The target is the DNA-binding protein G5P from Pseudomonas phage Pf3.

Target sequence: MNIQITFTDSVRQGTSAKGNPYTFQEGFLHLEDKPFPLQCQFFVESVIPAGSYQVPYRINVNNGRPELAFDFKAMKRA

Starting nanobody, numbered sequentially along the chain: QVQLQESGGGLVQAGGSLRLSCAASGSVSRNAMMGWYRQAPGKQREFVAISVGEIAYYAGSVKGRFTISRDNAKNTVYLQMNSLEPEDTAVYYCNVKYLNSEYWGQGTQVTVSA

The two are predicted to dock like this:
């Protein structure tokens, strides 16, 4: 399953209390049942060049809660 | 920070056209979400049209009559409003979602007379 995400150049990077690096990047999540895309923060392994992408995803269940798992390594420019 | 200035509002007869402009100051990514909302007296502010990247979204009540466009070199978003109806009378607000924030213009009045 694929979903469209439009990333901006707005990036927040830092280091956790345990010394692990993290990156959050602003993006707009395009949903078919919404009138317009939703402004989101995405946890990414590295900064994604700004633009629109088709992103593979899966729905996982973790402790009885549904969660989205994005595969940014397999994404393609939209 | 982003500052927004709308222009192009006014009084028009039903069936007429207007073109709204919104110029953004400051640095705005071409991938930021820019668009238009409107608020009629006594009503909640409602979505009209939004541009994000190369994609445009429209409220059902304006689809086919309104067209959003964007000049990224000028940091400006436009709303071409055709076949205007009295129900389109409202203050129209420019909106930008960028830098994990949301920015609003002061609004421009559009009045459509029967």
């Amino acid at each position: 399953m694929n979903i469209q995400i439009t990333f901006t150049d707005s990036v927040r990077q830092g280091t956790s209390a345990k010394g692990n690096p993290y990156t959050f990047q602003e993006g707009f999540l395009h949903l078919e049942d919404k009138p317009f895309p939703l402004q989101c923060q995405f946890f990414v392994e590295s900064v994604i060049p700004a633009g629109s992408y088709q992103v593979p995803y899966r729905i996982n269940v973790n402790n009885g809660r549904p969660e989205l798992a994005f595969d940014f390594k397999a994404m393609k420019r939209a | 920070q982003v500052q927004l200035q709308e222009s192009g509002g006014g009084l028009v007869q039903a069936g007429g056209s207007l073109r709204l402009s919104c110029a953004a100051s400051g640095s705005v990514s071409r991938n930021a979400m820019m668009g238009w909302y409107r608020q009629a007296p006594g009503k909640q502010r409602e979505f009209v049209a939004i541009s994000v990247g190369e994609i445009a979204y429209y409220a059902g009540s304006v689809k086919g009559r309104f067209t959003i466009s964007r000049d990224n070199a000028k940091n400006t978003v436009y709303l071409q409003m055709n076949s205007l109806e009295p129900e389109d009378t409202a203050v129209y607000y420019c909106n930008v979602k960028y830098l994990n924030s949301e920015y609003w213009g002061q609004g421009t009045q559009v009045t459509v007379s029967a």

All structures and outcomes here are predictions from a structural model, unverified by measurement.

Q: How would Ile55→Tyr/Asn100→Asp change the binder's engagement with the target, relative to the template (the best design so far)?

A: It greatly weakens predicted engagement. In the template, CDR2's Ile55 grazes target Gln4 and His30, while CDR3's Asn100 lies against target Gln41 and makes a backbone hydrogen bond to Glu26. Aspartate may be repelled by that glutamate, but the variant has no reliable pose, and either mutation could be responsible.

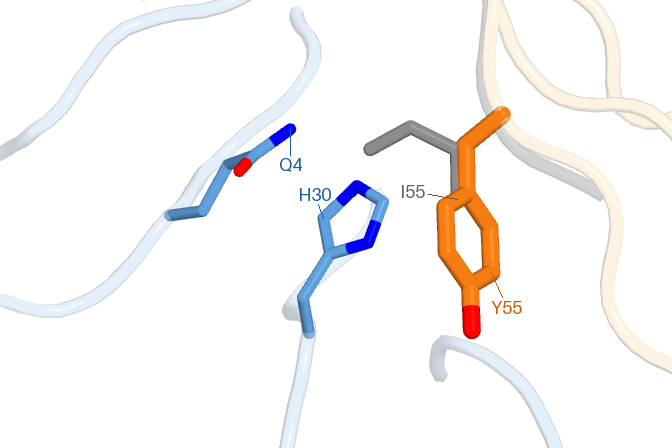
Ile55→Tyr overlaid on the template's pose near Gln4 and His30, with the old side chain gray, the new one orange and target residues blue. Here and below, any dashes link polar atoms that lie close in one sampled model; the text goes by what most predictions agree on, which may be fewer bonds.

Q: Is Met33→Phe/Ile55→Ala a gain, a loss or neutral for binding?

A: A large predicted loss, with no dependable placement. Met33, in CDR1, nestles against target Phe28 and Pro37. A rigid ring may fit there less well than flexible methionine, though the trimming of Ile55 clouds the comparison.

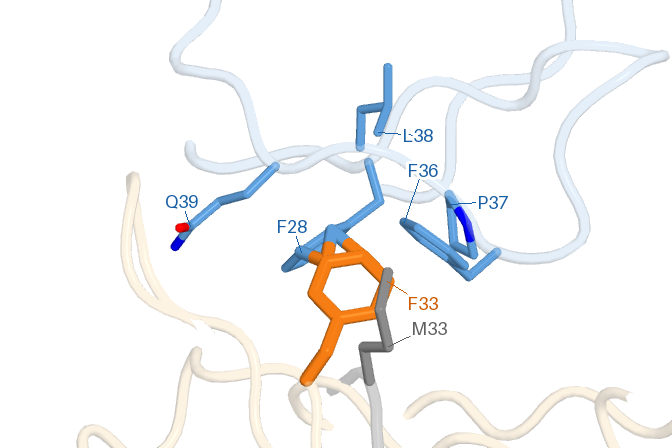
Met33→Phe beside target Phe28, Phe36 and Pro37.

Q: Is Asn31→Phe/Leu99→Pro expected to increase affinity?

A: No; a steep decrease is expected, and the pose becomes uncertain. CDR1's Asn31 touches target Thr6, Thr8 and Ala50, and CDR3's Leu99 makes a backbone hydrogen bond to target Glu26. Phenylalanine could crowd the first site, and proline, lacking an amide hydrogen, could disrupt the second.

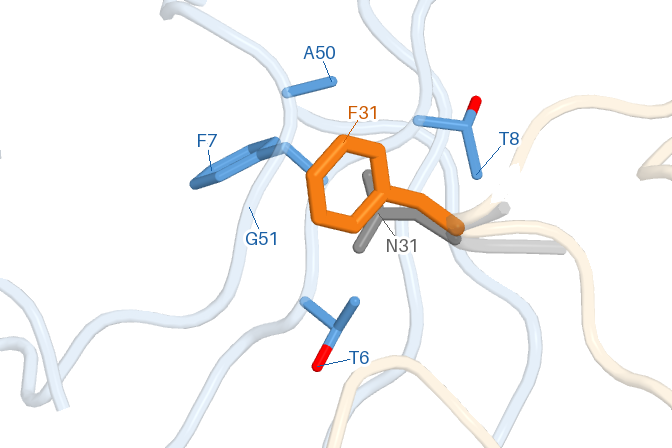
Asn31→Phe near target Thr6, Thr8 and Ala50.

Q: Does Tyr98→Phe reduce how well the binder holds the target?

A: Yes, the modelled hold is sharply reduced. CDR3's Tyr98 rests against target Thr8 and hydrogen-bonds to Asp9. Removing only its hydroxyl leaves no convincing complex, suggesting that this polar link helps anchor the loop.

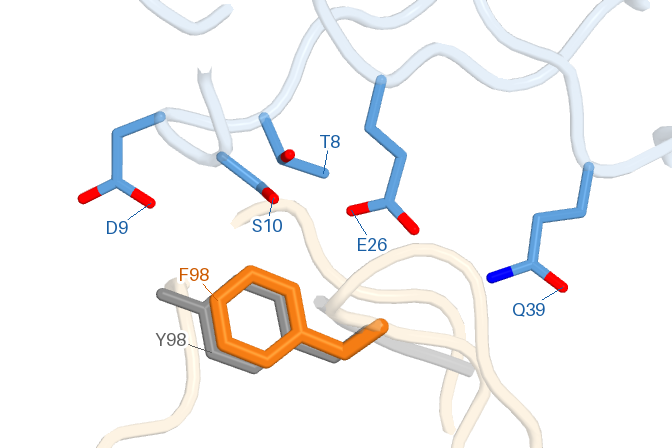
Tyr98→Phe near target Thr8 and Asp9.

Q: Is Met33→Trp likely to harm binding?

A: Yes, it is predicted to be very harmful, and the binder finds no settled position. This single mutation suggests that the space beside target Phe28 and Pro37 suits a slender hydrophobic chain better than a broad double ring.

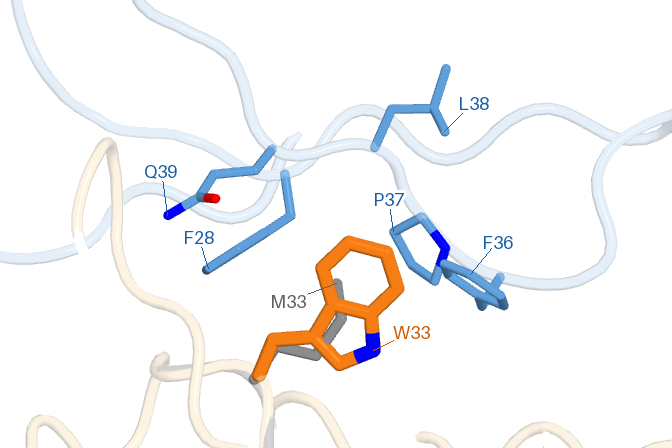
Met33→Trp overlaid on the template's pose near target Phe28, Phe36 and Pro37.

Q: Does Asn31→Asp give the target a stronger partner than the template?

A: No, a far weaker one is predicted, without a trustworthy pose. Aspartate is about the size of asparagine, so charge is the likelier problem: a carboxylate against target Thr6, Thr8 and Ala50 could be partly buried, with acidic Asp9 nearby.

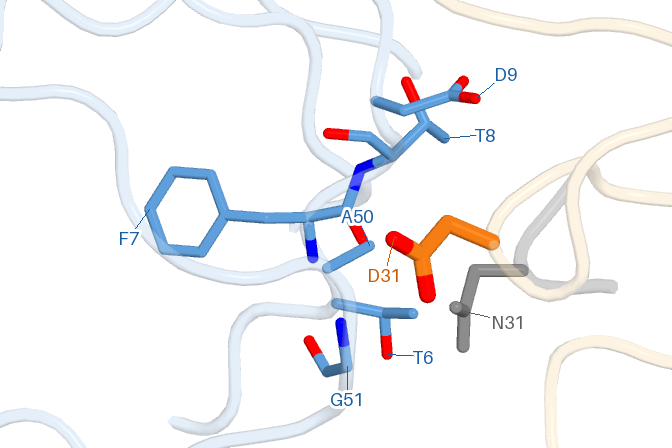
Asn31→Asp overlaid on the template's pose near target Thr6, Thr8, Asp9 and Ala50.

Q: How would Ser101→Glu change engagement?

A: It greatly weakens computed engagement, leaving the placement unresolved. CDR3's Ser101 hydrogen-bonds to target Gln39 through the backbone. Glutamate could in principle keep that bond, so the contacts do not explain the loss.

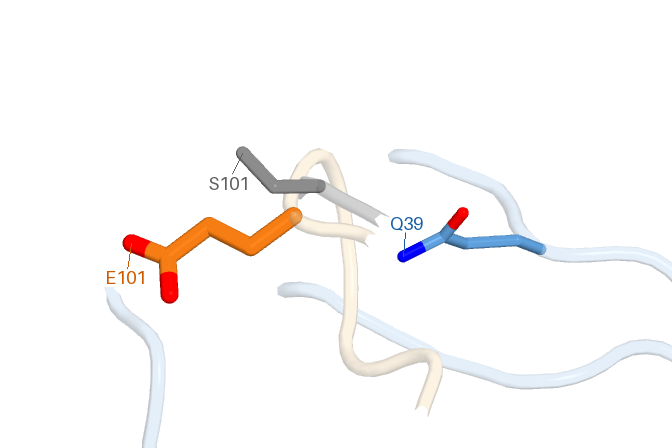
Ser101→Glu overlaid on the template's pose beside target Gln39.

Q: Is Val52→Leu/Ile55→Ala a gain, a loss or neutral?

A: A predicted gain, and this variant becomes the template. In CDR2, Leu52 meets the same target residues as valine did, Thr6, Phe28 and Pro37, while Ala55 makes no lasting contact. Binder Met33 now also reaches target Phe36, and binder Tyr57 loses its contact and hydrogen bond with target His30. Leucine may fill the hydrophobic patch better, but the two mutations cannot be credited separately.

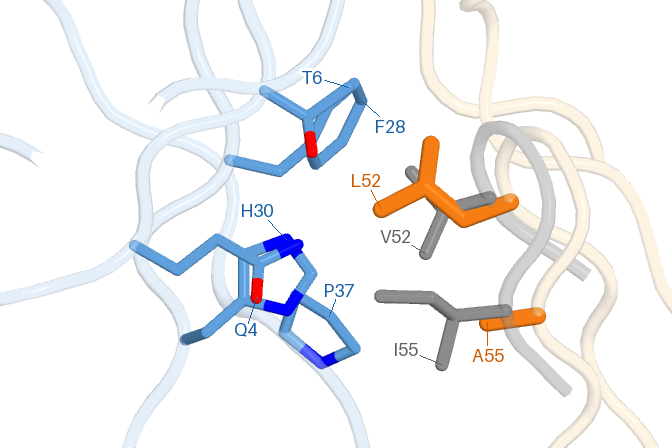
Val52→Leu/Ile55→Ala with target Gln4, Thr6, Phe28, His30 and Pro37.

Q: Is Tyr57→Met expected to increase affinity?

A: No; a large decrease is expected, with no clear pose. Even without its bond to target His30, CDR2's Tyr57 covers Phe36 and Pro37 in a target loop. A flat ring probably matches those cyclic side chains better than methionine can.

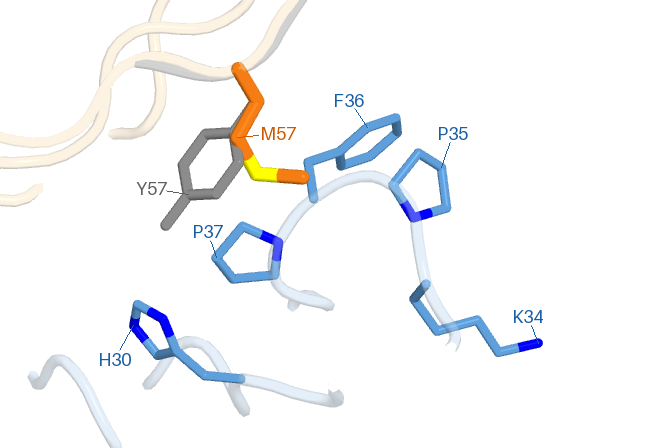
Tyr57→Met overlaid on the template's pose near target His30, Phe36 and Pro37.

Q: Does Ser29→Tyr/Tyr98→Trp reduce the binder's hold?

A: Yes, the predicted hold drops severely and the docking becomes unreliable. CDR1's Ser29 only brushes target Asp9, to which binder Tyr98 hydrogen-bonds. Tryptophan lacks the hydroxyl, consistent with the Tyr98→Phe result, but added bulk at 29 could also interfere.

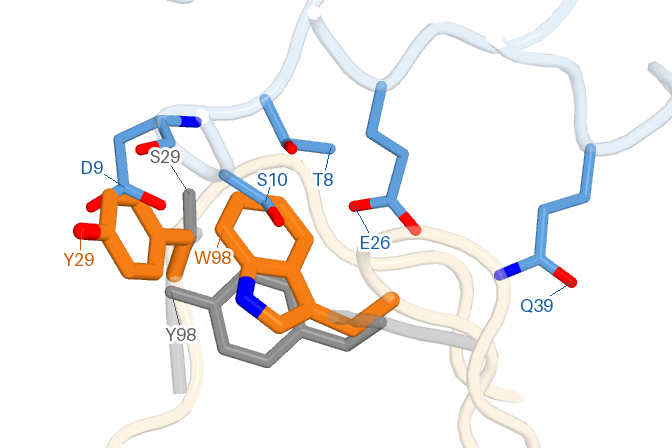
Ser29→Tyr/Tyr98→Trp overlaid on the template's pose near target Thr8 and Asp9.

Q: Is Ile50→Phe/Asn100→Asp likely to harm binding?

A: Yes, the model predicts serious harm and cannot place the binder with confidence. CDR2's Ile50 contacts target Phe36, where a ring may be too large. In this template Asn100 hydrogen-bonds to target Gln41 as well as Glu26. Both Asp100 variants fare badly, but each carries a second mutation, so repulsion from Glu26 remains a guess.

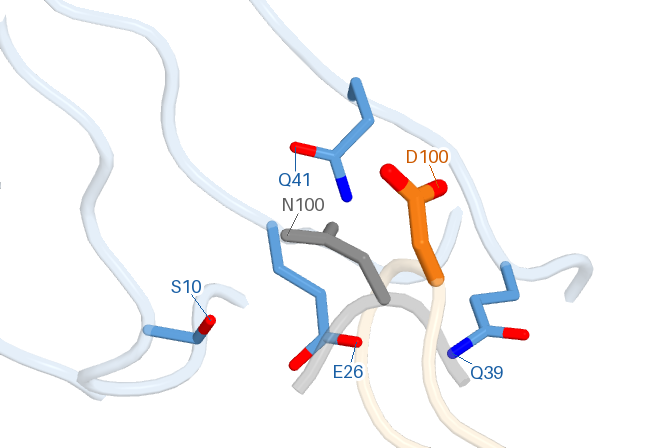
Asn100→Asp overlaid on the template's pose near target Glu26 and Gln41.

Q: Does Ile50→Trp/Tyr98→Phe give the target a stronger partner?

A: No, a much weaker one in the model, with no credible pose. Tryptophan may crowd target Phe36, but losing the binder's Tyr98 hydroxyl is already very costly alone, so this says little about position 50.

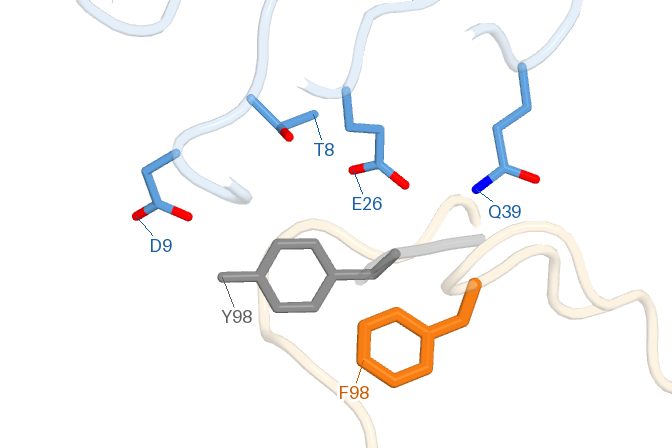
Tyr98→Phe beside target Thr8, Asp9 and Glu26.

Q: How would Asn31→Val/Asn100→Gly change engagement?

A: It weakens predicted engagement, though a pose survives. Binder position 31 keeps target Thr8 and exchanges Thr6 for Ala50. Gly100 retains the backbone bond to target Glu26 but loses both contact and hydrogen bond with Gln41, and binder Tyr98 slips off target Thr8. The thinner CDR3 contact may explain the decline, although valine could contribute.

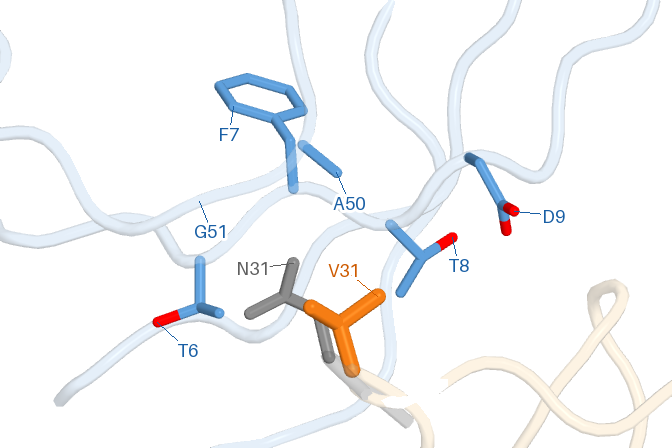
Asn31→Val near target Thr6, Thr8 and Ala50.

Q: Is Leu52→Phe a gain, a loss or neutral?

A: A large computed loss, leaving the binder's position in doubt. The site formed by target Thr6, Phe28 and Pro37 accepts valine or leucine, but apparently lacks the room or shape for an aromatic ring.

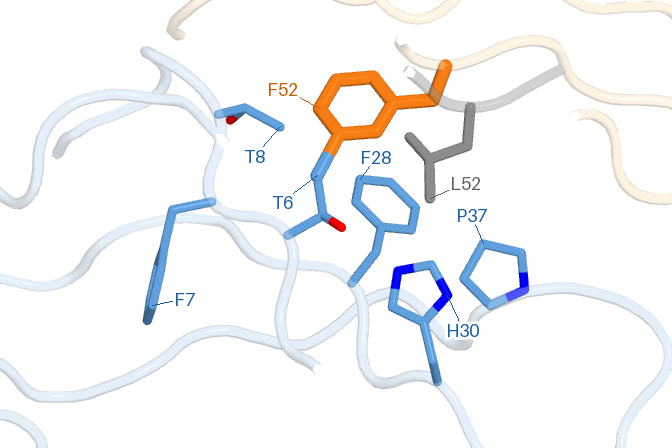
Leu52→Phe among target Thr6, Phe28 and Pro37.

Q: Is Asn100→Phe expected to increase affinity?

A: Yes, a large increase is expected, and this variant becomes the template. Phe100 gives up the hydrogen bond to target Gln41 but keeps the backbone bond to Glu26, and now lies against Ser10, Val11, Arg12, Phe24, Gln25, Glu26 and Gln41. Binder Leu99 also gains a backbone hydrogen bond to target Ser10. The ring seems to cover a stretch of strand surface that asparagine leaves open; even polar residues offer nonpolar carbon atoms to rest against.

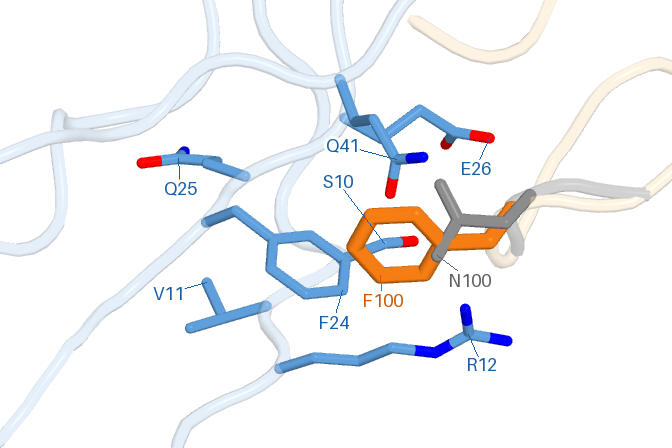
Asn100→Phe with target Ser10, Val11, Arg12, Phe24, Gln25, Glu26 and Gln41.

Q: Does Leu52→Val/Tyr98→Asn reduce the binder's hold?

A: Yes, the modelled hold falls steeply, with no secure pose. Valine sits against target Thr6, Phe28 and Pro37 in the starting design, so suspicion falls more on Asn98, which may be too short to replace tyrosine at target Thr8 and Asp9. This pair does not separate the effects.

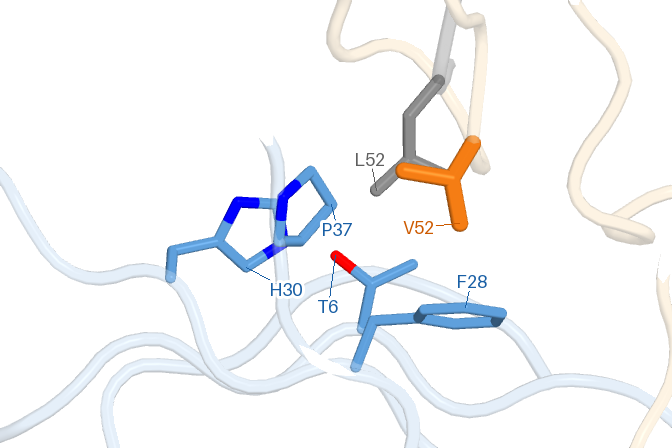
Leu52→Val near target Thr6, Phe28 and Pro37.

Q: Is Met33→Trp/Lys97→Gln likely to harm binding?

A: Yes, heavy harm is predicted, and the arrangement is uncertain. Binder Met33 touches target Phe28, Phe36 and Pro37, while CDR3's Lys97 runs along target Phe28 and Gln39. Trp33 is very damaging alone in the starting design and could account for the result.

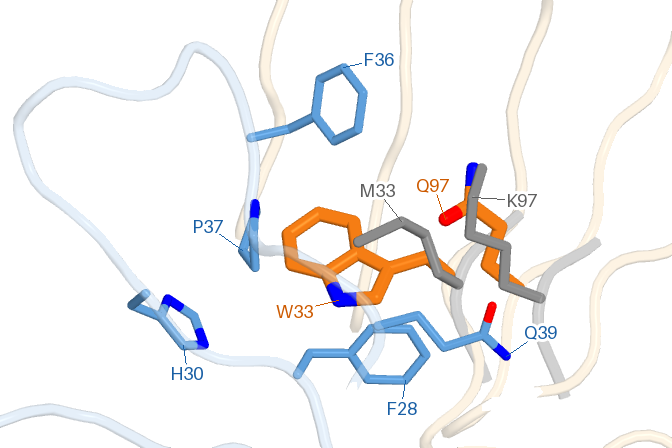
Met33→Trp/Lys97→Gln overlaid on the template's pose near target Phe28, Phe36, Pro37 and Gln39.

Q: Does Lys97→Gln/Ser101→Pro give the target a stronger partner?

A: No, a far weaker one is expected, with no well-defined complex. Glutamine shortens and neutralizes the side chain lying against target Phe28, and proline may disturb the backbone bond from binder position 101 to target Gln39. Either could matter.

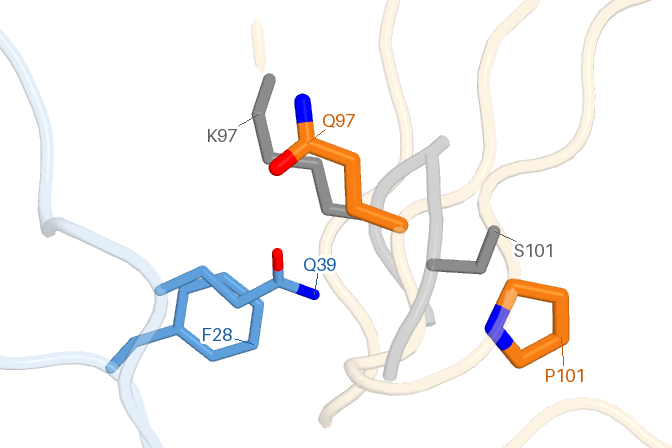
Lys97→Gln/Ser101→Pro beside target Phe28 and Gln39.

The best design overall carries Val52→Leu/Ile55→Ala/Asn100→Phe. It is predicted to bind far better than the start, with a confidently modelled interface.

Final sequence: QVQLQESGGGLVQAGGSLRLSCAASGSVSRNAMMGWYRQAPGKQREFVAISLGEAAYYAGSVKGRFTISRDNAKNTVYLQMNSLEPEDTAVYYCNVKYLFSEYWGQGTQVTVSA

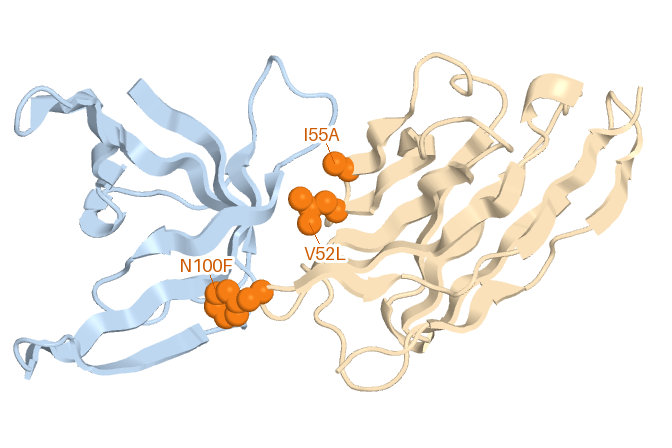
The final complex, with the target pale blue, the binder pale orange and side chains that differ from the start as orange spheres.

The predictions favor a close hydrophobic fit around target Phe28, Phe36 and Pro37: flexible methionine at binder position 33, aliphatic residues at 50 and 52, and an aromatic tyrosine at 57, with framework Phe47 against target Pro35 and Phe36. Position 55 can be small.

In CDR3, they favor phenylalanine at 100, spread over the target's strands around Val11 and Phe24, and tyrosine at 98, with its hydroxyl available to target Asp9. Binder positions 99 to 101 supply backbone hydrogen bonds to target Ser10, Glu26 and Gln39, while Lys97 adds a long side chain against Phe28.

The predictions argue against aromatic bulk at binder positions 33 and 52, acidic residues at 31 and 101, and removing the Tyr98 hydroxyl or the Tyr57 ring. Rings at 50, aspartate at 100, glutamine at 97 and proline at 99 or 101 also look unfavorable, though they appear only alongside other mutations.